# Mutating a nanobody against the molecular chaperone TorD

Target, TorD from Geovibrionaceae: MNVNEVCETHKGRDVTFNIFSRVFNDVPDDFSDKLAADTCAYLVSVAEASENGDLKKGAQILNTLLPADKSNLESWFAENRLDRAKDFTFLFVLGQGSVSSYESVYRSPERLIKQEPWSEVKAAYALNGFKKADSNKTIEDHVSLELQFMGLLSKKAAELLQNEDFDGAEIKLKAQKDFYNNHIIKWVPDFCDKVISKSERLHTQFYVAYAYLLKGFLTEDMLFLEDLLGG

Starting nanobody and first template, numbered sequentially: QVQLVESGGGLVQAGGSLRLSCAASGFIDNIYLTAWYRQAPGKQRELVAAILKDDGTFYADFVKGRFTISRGNAKNTVYLQMNSLSVEDTAVYYCATRVRGGYTGEFDYWGQGTQVTVSS

Computed backbone of the complex, before any changes:
């Protein structure tokens, strides 16, 4: 690939990380519904073109969920927001046995927030200039922030490539590979599997579709990044 | 800051009814979810019911249509109507809220609880 194609690839990776970050961040609102409406056809197209089984499954579920007439998707998402808000709340907010969105819960011996994985994630953020807004109460090892961090690294890599700073871009991409290996792969696939396991309890299959898409995307993106970096 | 005050608990005979109230004060405009939890002695705290700002409701399976969560005319109060009470409903009932900008797996504010005791 030439420099422009590599730069555009990393811009696409940034966007994709932020789609998943936003989907799993909080209850649906006008912004997240517009984002879903604007991007779901793209995600389905990319997923259907892949040989990855999780991506294909996610695309199949999402296609079944969406209306046949896609000319008014923004209105359609707004009309079904309540059911998706119920599912988000059931999955991630209410009750014991909900799906935890924090790395420390999956990886610490006591299954608690703010454990050693959280400290490691904070350190990785600091080393790479990632800082959540002061008003943001999210604990740093939340899935949405870890994905947003990956998006930021892709964005920075694209900016550095645009400015012909190839060594700087490589540093950012190596930081992504390290964060995949030390954090993302160790829990986010399990997070996706837990969402999928709740499918019979949900009003819609929206989060199941996006869990399959996220799981498949992470697999393919890790392979892409390893190939790019010669590893 | 948000403060939550529960009221309406007490002693009631089996088959009876109680109405719990959760009154919120402070910076309440960002509340998007209010829930009732309960905890019996020696048991884990469990969800009873919840209501979204957009009026989506949730009920635990054990509620079985006996309880109704609702919002008062003023947006700062949420009610739990509890009918057909049985001794298994005896617990401390807690109100909890989550605000926009708060995040998954944590309610941002909790009340101190109100005791419900159902006698046979």
């Amino acid at each position: 690939m030439n420099v422009n194609e590599v730069c555009e690839t990393h811009k696409g990776r940034d966007v994709t990380f932020n789609i998943f970050s936003r989907v799993f961040n909080d209850v649906p609102d006008d912004f997240s519904d517009k984002l879903a409406a604007d991007t779901c056809a793209y995600l389905v197209s990319v997923a259907e073109a892949s040989e990855n089984g999780d991506l294909k499954k996610g695309a199949q579920i999402l296609n079944t969920l969406l209306p046949a007439d896609k000319s008014n998707l923004e209105s359609w998402f707004a009309e079904n927001r309540l059911d998706r808000a119920k599912d988000f709340t059931f999955l991630f907010v209410l009750g014991q046995g909900s799906v935890s969105s924090y790395e420390s819960v999956y990886r610490s011996p006591e299954r608690l927030i703010k454990q050693e994985p959280w400290s490691e994630v904070k350190a990785a953020y600091a080393l790479n200039g990632f800082k959540k807004a002061d008003s943001n109460k999210t604990i740093e090892d939340h899935v949405s922030l870890e994905l947003q961090f990956m998006g930021l690294l892709s964005k920075k890599a694209a900016e550095l490539l645009q400015n012909e700073d190839f060594d700087g871009a490589e540093i950012k991409l190596k930081a992504q590979k390290d964060f995949y290996n030390n954090h993302i792969i160790k829990w986010v696939p399990d997070f996706c599997d837990k969402v999928i396991s709740k499918s019979e309890r949900l009003h819609t299959q929206f989060y199941v579709a996006y869990a399959y898409l996220l799981k498949g995307f992470l697999t393919e993106d890790m392979l892409f990044l390893e190939d790019l970096l010669g590893g | 800051q948000v403060q939550l005050v529960e009221s309406g608990g007490g002693l009631v005979q089996a088959g009876g009814s109680l109405r719990l109230s959760c009154a919120a004060s402070g910076f309440i405009d960002n509340i998007y979810l209010t829930a009732w939890y309960r905890q019996a002695p020696g048991k884990q705290r469990e969800l009873v019911a919840a209501i979204l700002k957009d009026d989506g409701t949730f009920y635990a399976d054990f509620v079985k249509g006996r309880f109704t969560i609702s919002r008062g005319n003023a947006k700062n109060t949420v009610y739990l109507q509890m009918n057909s009470l049985s001794v298994e409903d005896t617990a401390v009932y807690y109100c909890a809220t989550r605000v926009r900008g708060g995040y998954t797996g944590e309610f941002d504010y909790w009340g101190q609880g109100t005791q419900v005791t159902v006698s046979s």

All structures and binding changes described here are computed predictions, not experimental observations.

## 1. Y32K

What happens when Y32K puts a positive charge in the binder's CDR1?

Result: Predicted binding is reduced, and the template stays. Y32 rests against target V27, and lysine probably suits that nonpolar neighbour less well. The mutant cannot be placed reliably, so its contacts are unknown.

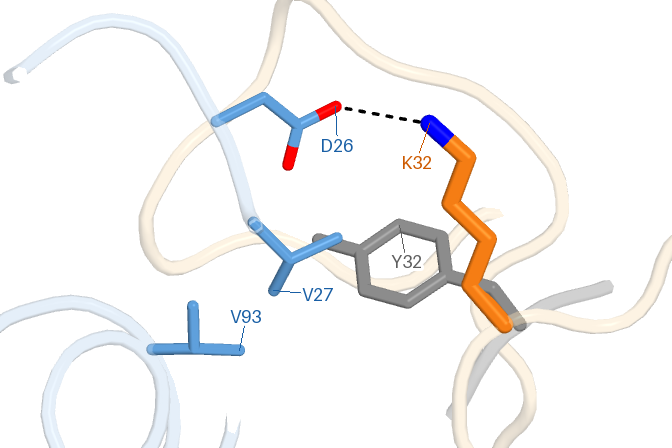
Y32K near target D26, V27 and V93, with the old side chain gray, the new one orange and target residues blue. In every panel, a dashed line is a polar contact in that particular model; the text counts only contacts that most of the models share.

## 2. L52V

How does shortening a CDR2 side chain with L52V affect the design?

Result: The predicted effect is strongly negative, so leucine stays. L52 lies against A85 and K86 on a target helix. Valine may be too short to reach them, though the mutant's pose is uncertain.

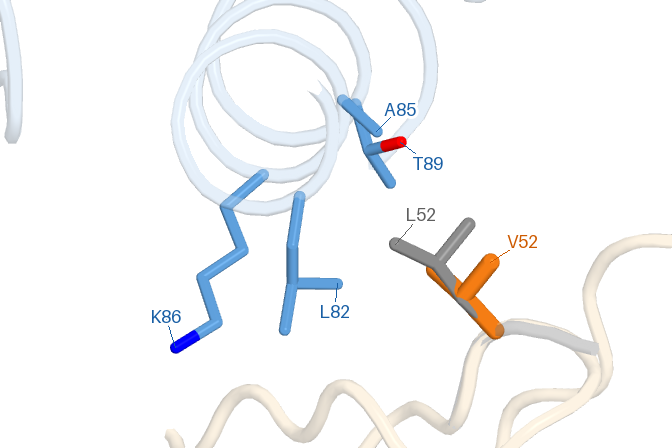
L52V laid onto the template's pose, beside target L82, A85, K86 and T89.

## 3. G101Q

What comes of adding a side chain to CDR3 with G101Q?

Result: Predicted binding is essentially unchanged, and the mutation is dropped. G101 only grazes target D26, N136 and K137. Q101 makes a backbone hydrogen bond to D26, and binder T104 gains contact with target I139, but these additions bring no clear benefit.

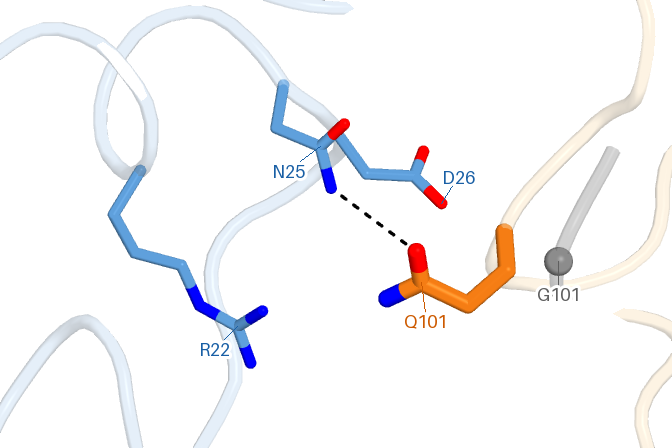
G101Q with target R22, N25 and D26.

## 4. R98K

Does exchanging one positive CDR3 residue for another, R98K, matter?

Result: Predicted binding is improved, and this mutant becomes the template. Both side chains lean on target V93, so the contacts do not explain the gain. Lysine's slimmer tip may be easier to accommodate.

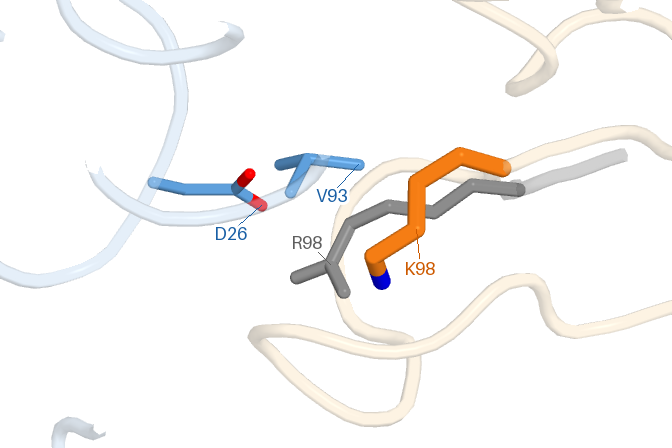
R98K beside target D26 and V93.

## 5. F58Y and R100D

How does the binder fare with F58Y in CDR2 and R100D in CDR3?

Result: Predicted binding is greatly reduced, and neither mutation is kept. F58 sits against target K86, T89 and L94. R100 touches target V27, hydrogen-bonds to the backbone of V27 and P28, and forms a salt bridge with D29. Aspartate could repel D29, while tyrosine's hydroxyl could be costly to bury. The mutant has no dependable pose, and either mutation may be responsible.

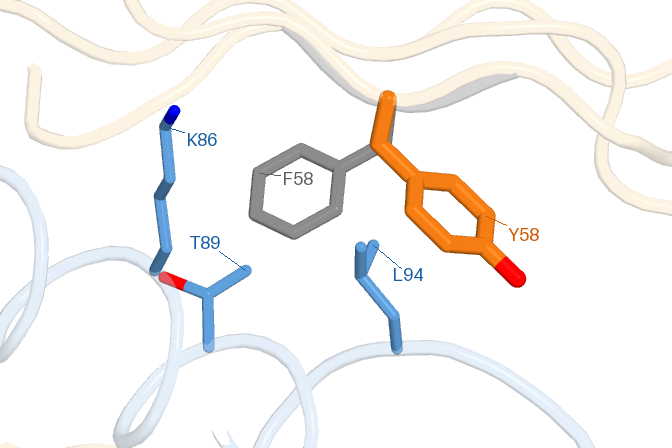
F58Y laid onto the template's pose, with target K86, T89 and L94.

## 6. G56R

What follows when G56R gives CDR2 a long, charged side chain?

Result: The predicted effect is large and negative, so glycine remains. G56 just brushes target L82 and K86. The mutant's placement is unresolved, but arginine may crowd that helix or disturb a turn that needs glycine's flexibility.

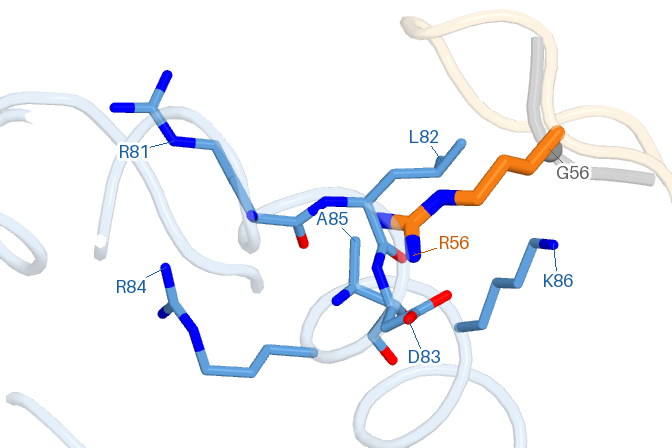
G56R laid onto the template's pose, next to target R81 through K86.

## 7. V99T

What does V99T, a methyl-to-hydroxyl swap in CDR3, do?

Result: The predicted effect is positive, and V99T joins R98K in the template. Neither residue touches the target consistently, which suggests an indirect effect on loop shape. Binder Y103 gains contact with target I113, and binder T104 trades its hydrogen bond to target H142 for one to the F92 backbone. Binder L33 and F107 lose contact with target V93, so the contacts give no simple explanation.

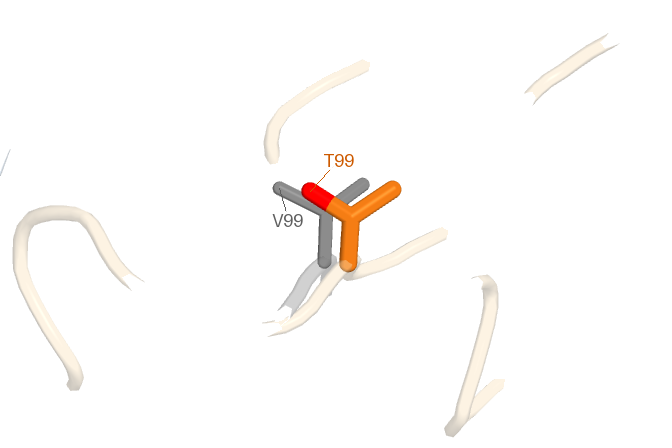
V99T, with no target residue close enough to be drawn.

## 8. Y32V and T104V

What if Y32V and T104V place valines in CDR1 and CDR3?

Result: Predicted binding stays about the same, and the template stands. V32 keeps little of tyrosine's contact with target V27. V104 loses threonine's hydrogen bond to target F92, but nestles against F92, V93 and Y102 and keeps the backbone bond to Y102. Binder K98 also gains a salt bridge with target D26. Gains and losses may cancel.

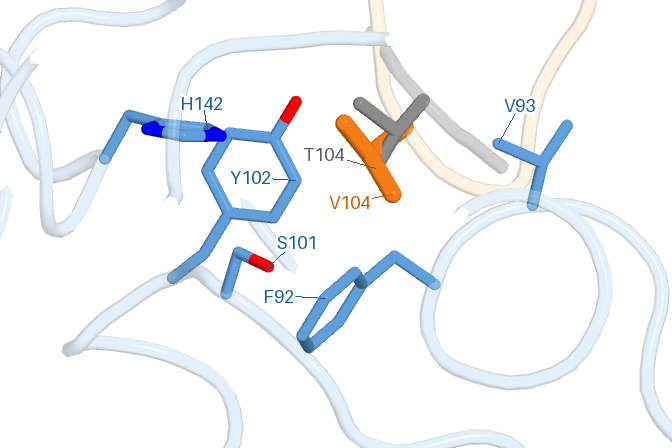
T104V among target F92, V93, S101, Y102 and H142.

## 9. L52I

Does moving a side-chain branch in CDR2 with L52I make a difference?

Result: The predicted effect is neutral, and leucine is retained. Isoleucine preserves the contacts with target A85 and K86 and adds L82. Since it branches like valine, the earlier result for L52V more likely reflects size than branching.

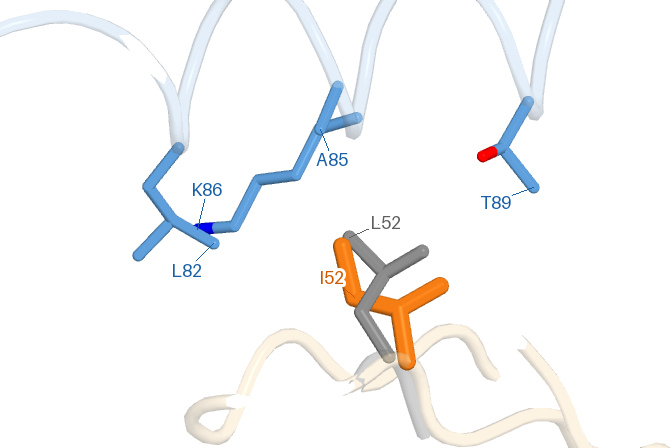
L52I with target L82, A85, K86 and T89.

## 10. R100F and Y103W

How do two aromatic replacements in CDR3, R100F and Y103W, perform?

Result: Predicted binding is sharply reduced, and both are discarded. F100 still touches target V27 but loses arginine's salt bridge to D29 and hydrogen bonds to the V27 and P28 backbone. W103 meets target T138, whereas tyrosine met Y102, I113 and I139. Both mutants that replace R100 fare badly, suggesting that its polar contacts matter, though neither isolates it.

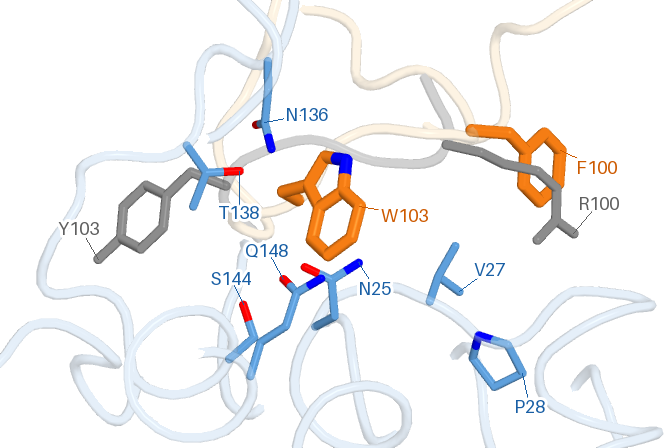
R100F and Y103W, with the template laid onto the new pose, near target N25, V27, P28, T138 and Q148.

## 11. F58N

What happens when F58N replaces a CDR2 ring with a small amide?

Result: Predicted binding is roughly unchanged, so F58 stays. Asparagine gives up the ring's contact with target K86, but still touches L94 and hydrogen-bonds to T89. In the binder's framework, Y37 gains a hydrogen bond to the target's L94 backbone, and L47 reaches target Q96. These additions may offset the lost ring.

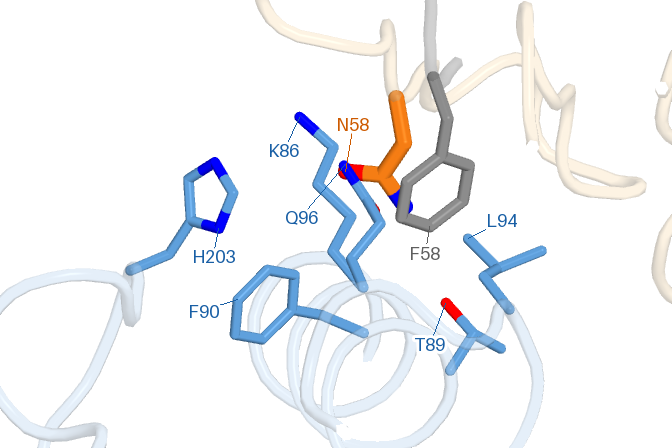
F58N near target K86, T89, F90, L94 and Q96.

## 12. L52Q

How does CDR2 respond to the polar mutation L52Q?

Result: The predicted effect is negative, and the template is kept. Glutamine holds on to target A85 and hydrogen-bonds to T89, but loses leucine's packing with K86. Taken with valine and isoleucine, this suggests that the site prefers a nonpolar side chain of leucine's size.

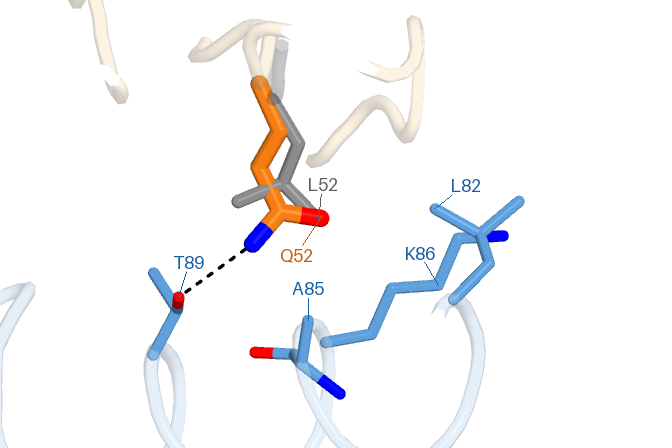
L52Q beside target L82, A85, K86 and T89.

## 13. G56I

What does a branched, nonpolar residue do in CDR2, as in G56I?

Result: Predicted binding is much reduced, and the mutation is rejected. Isoleucine only skims target L82 and A85, and the binder shifts. It gains polar contacts with target N25 and D26, but binder Y32, L33 and L52 lose their packing with target V27, T89 and A85, respectively. Two chemically different replacements now point to a need for glycine's small size or flexibility.

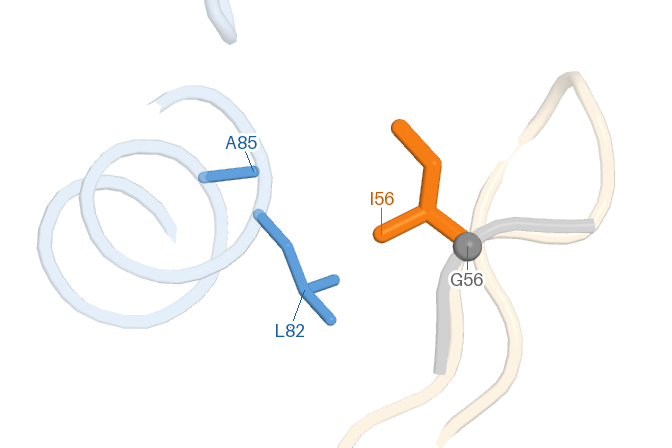
G56I, with the template laid onto the new pose, near target L82 and A85.

## 14. D54E and Y103R

What is the combined effect of D54E in CDR2 and Y103R in CDR3?

Result: Predicted binding hardly moves, and neither is adopted. Residue 54 stays at the fringe, near target L82. R103 keeps tyrosine's contact with target I139, loses Y102 and I113, and approaches the like-charged K114. New hydrogen bonds from binder G101, T104 and G105 may compensate.

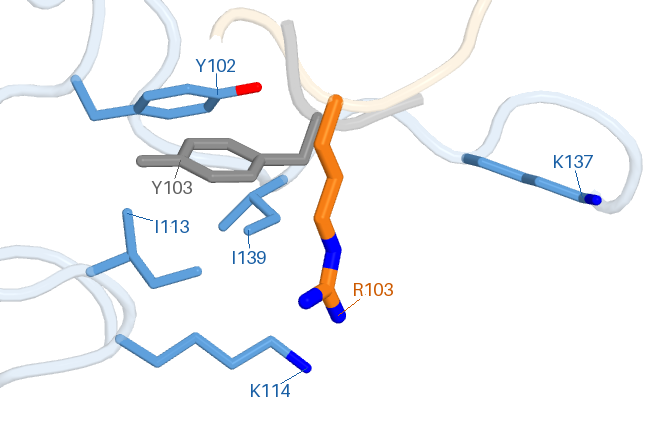
Y103R with target Y102, I113, K114, K137 and I139.

## 15. D54E and T104G

What if D54E is paired with T104G, which removes a CDR3 side chain?

Result: Predicted binding is about level, so the template remains. E54 makes only glancing contact with target L82. G104 loses threonine's hydrogen bond to target F92 but retains the backbone bond to Y102. Threonine, valine and glycine all make that bond, so the backbone may matter most here.

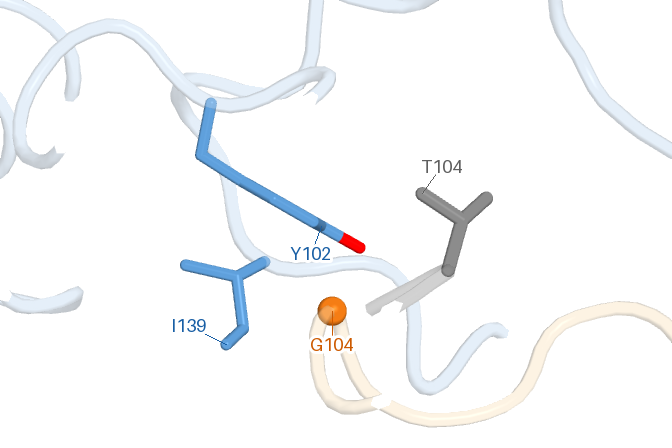
T104G, with the template laid onto the new pose, beside target Y102 and I139.

## 16. D55G and G105N

What results when D55G adds a glycine to CDR2 and G105N takes one from CDR3?

Result: Predicted binding is greatly improved, and both mutations enter the template. G105 scarcely meets target F92 and V93. N105 lies against F92 and hydrogen-bonds to its backbone and to target S101, while its own backbone bonds to target Y102. Binder Y103 leaves target I113, touches N25 and pairs its backbone with that of I139. Residue 55 has no lasting target contact before or after. The asparagine's network is a plausible cause, but the two mutations are not tested separately.

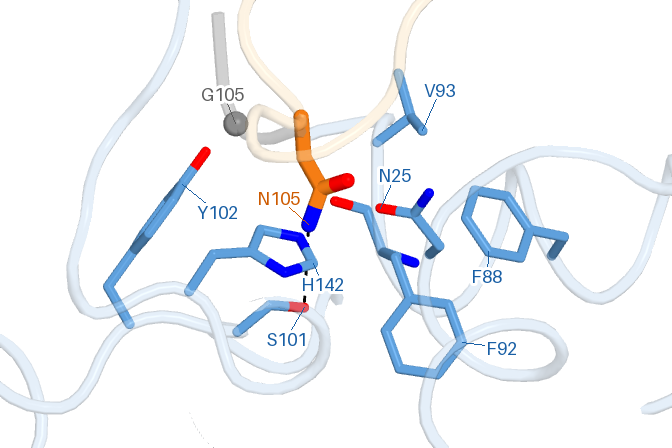
G105N, with the template laid onto the new pose, among target F92, V93, S101, Y102 and H142.

## What this target wants from a binder

The best design carries D55G, R98K, V99T and G105N. Its predicted binding is greatly improved over the start, and its interface is modelled with confidence.

Final sequence: QVQLVESGGGLVQAGGSLRLSCAASGFIDNIYLTAWYRQAPGKQRELVAAILKDGGTFYADFVKGRFTISRGNAKNTVYLQMNSLSVEDTAVYYCATKTRGGYTNEFDYWGQGTQVTVSS

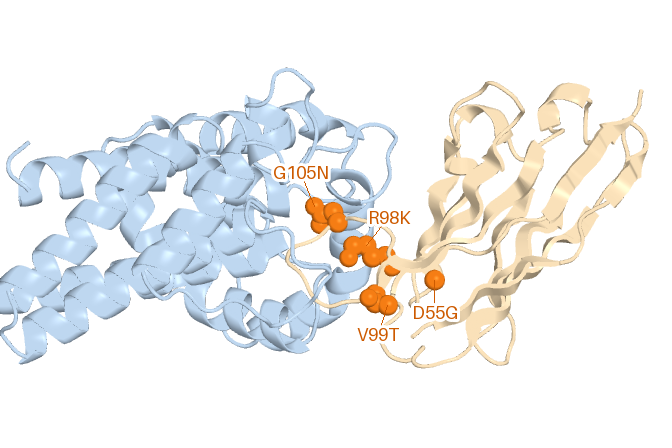
The final complex, with the target pale blue, the binder pale orange and the side chains that differ from the start as orange spheres.

The predictions favor a largely nonpolar surface over the target's A85 to L94 stretch, supplied by binder L33, L47, A50, L52, F58 and F107. Position 52 does best with leucine or isoleucine, while 58 also accepts a hydrogen-bonding asparagine. Binder Y32 covers target V27 nearby.

In CDR3, they favor lysine at 98 against target V93, threonine at 99, and asparagine at 105 (tested with glycine at 55) bonding to target F92, S101 and Y102. In the final model, binder R100 hydrogen-bonds to the target's V27 backbone, Y103 bonds to target N25, I139 and Q148, and T99 and D108 engage target K137. Binder positions 54, 101 and 104 appear tolerant of the replacements tried.

The predictions argue against bulk at binder position 56, valine or glutamine at 52, and lysine at 32. Less certainly, because it is only changed in double mutants, they also argue against replacing R100.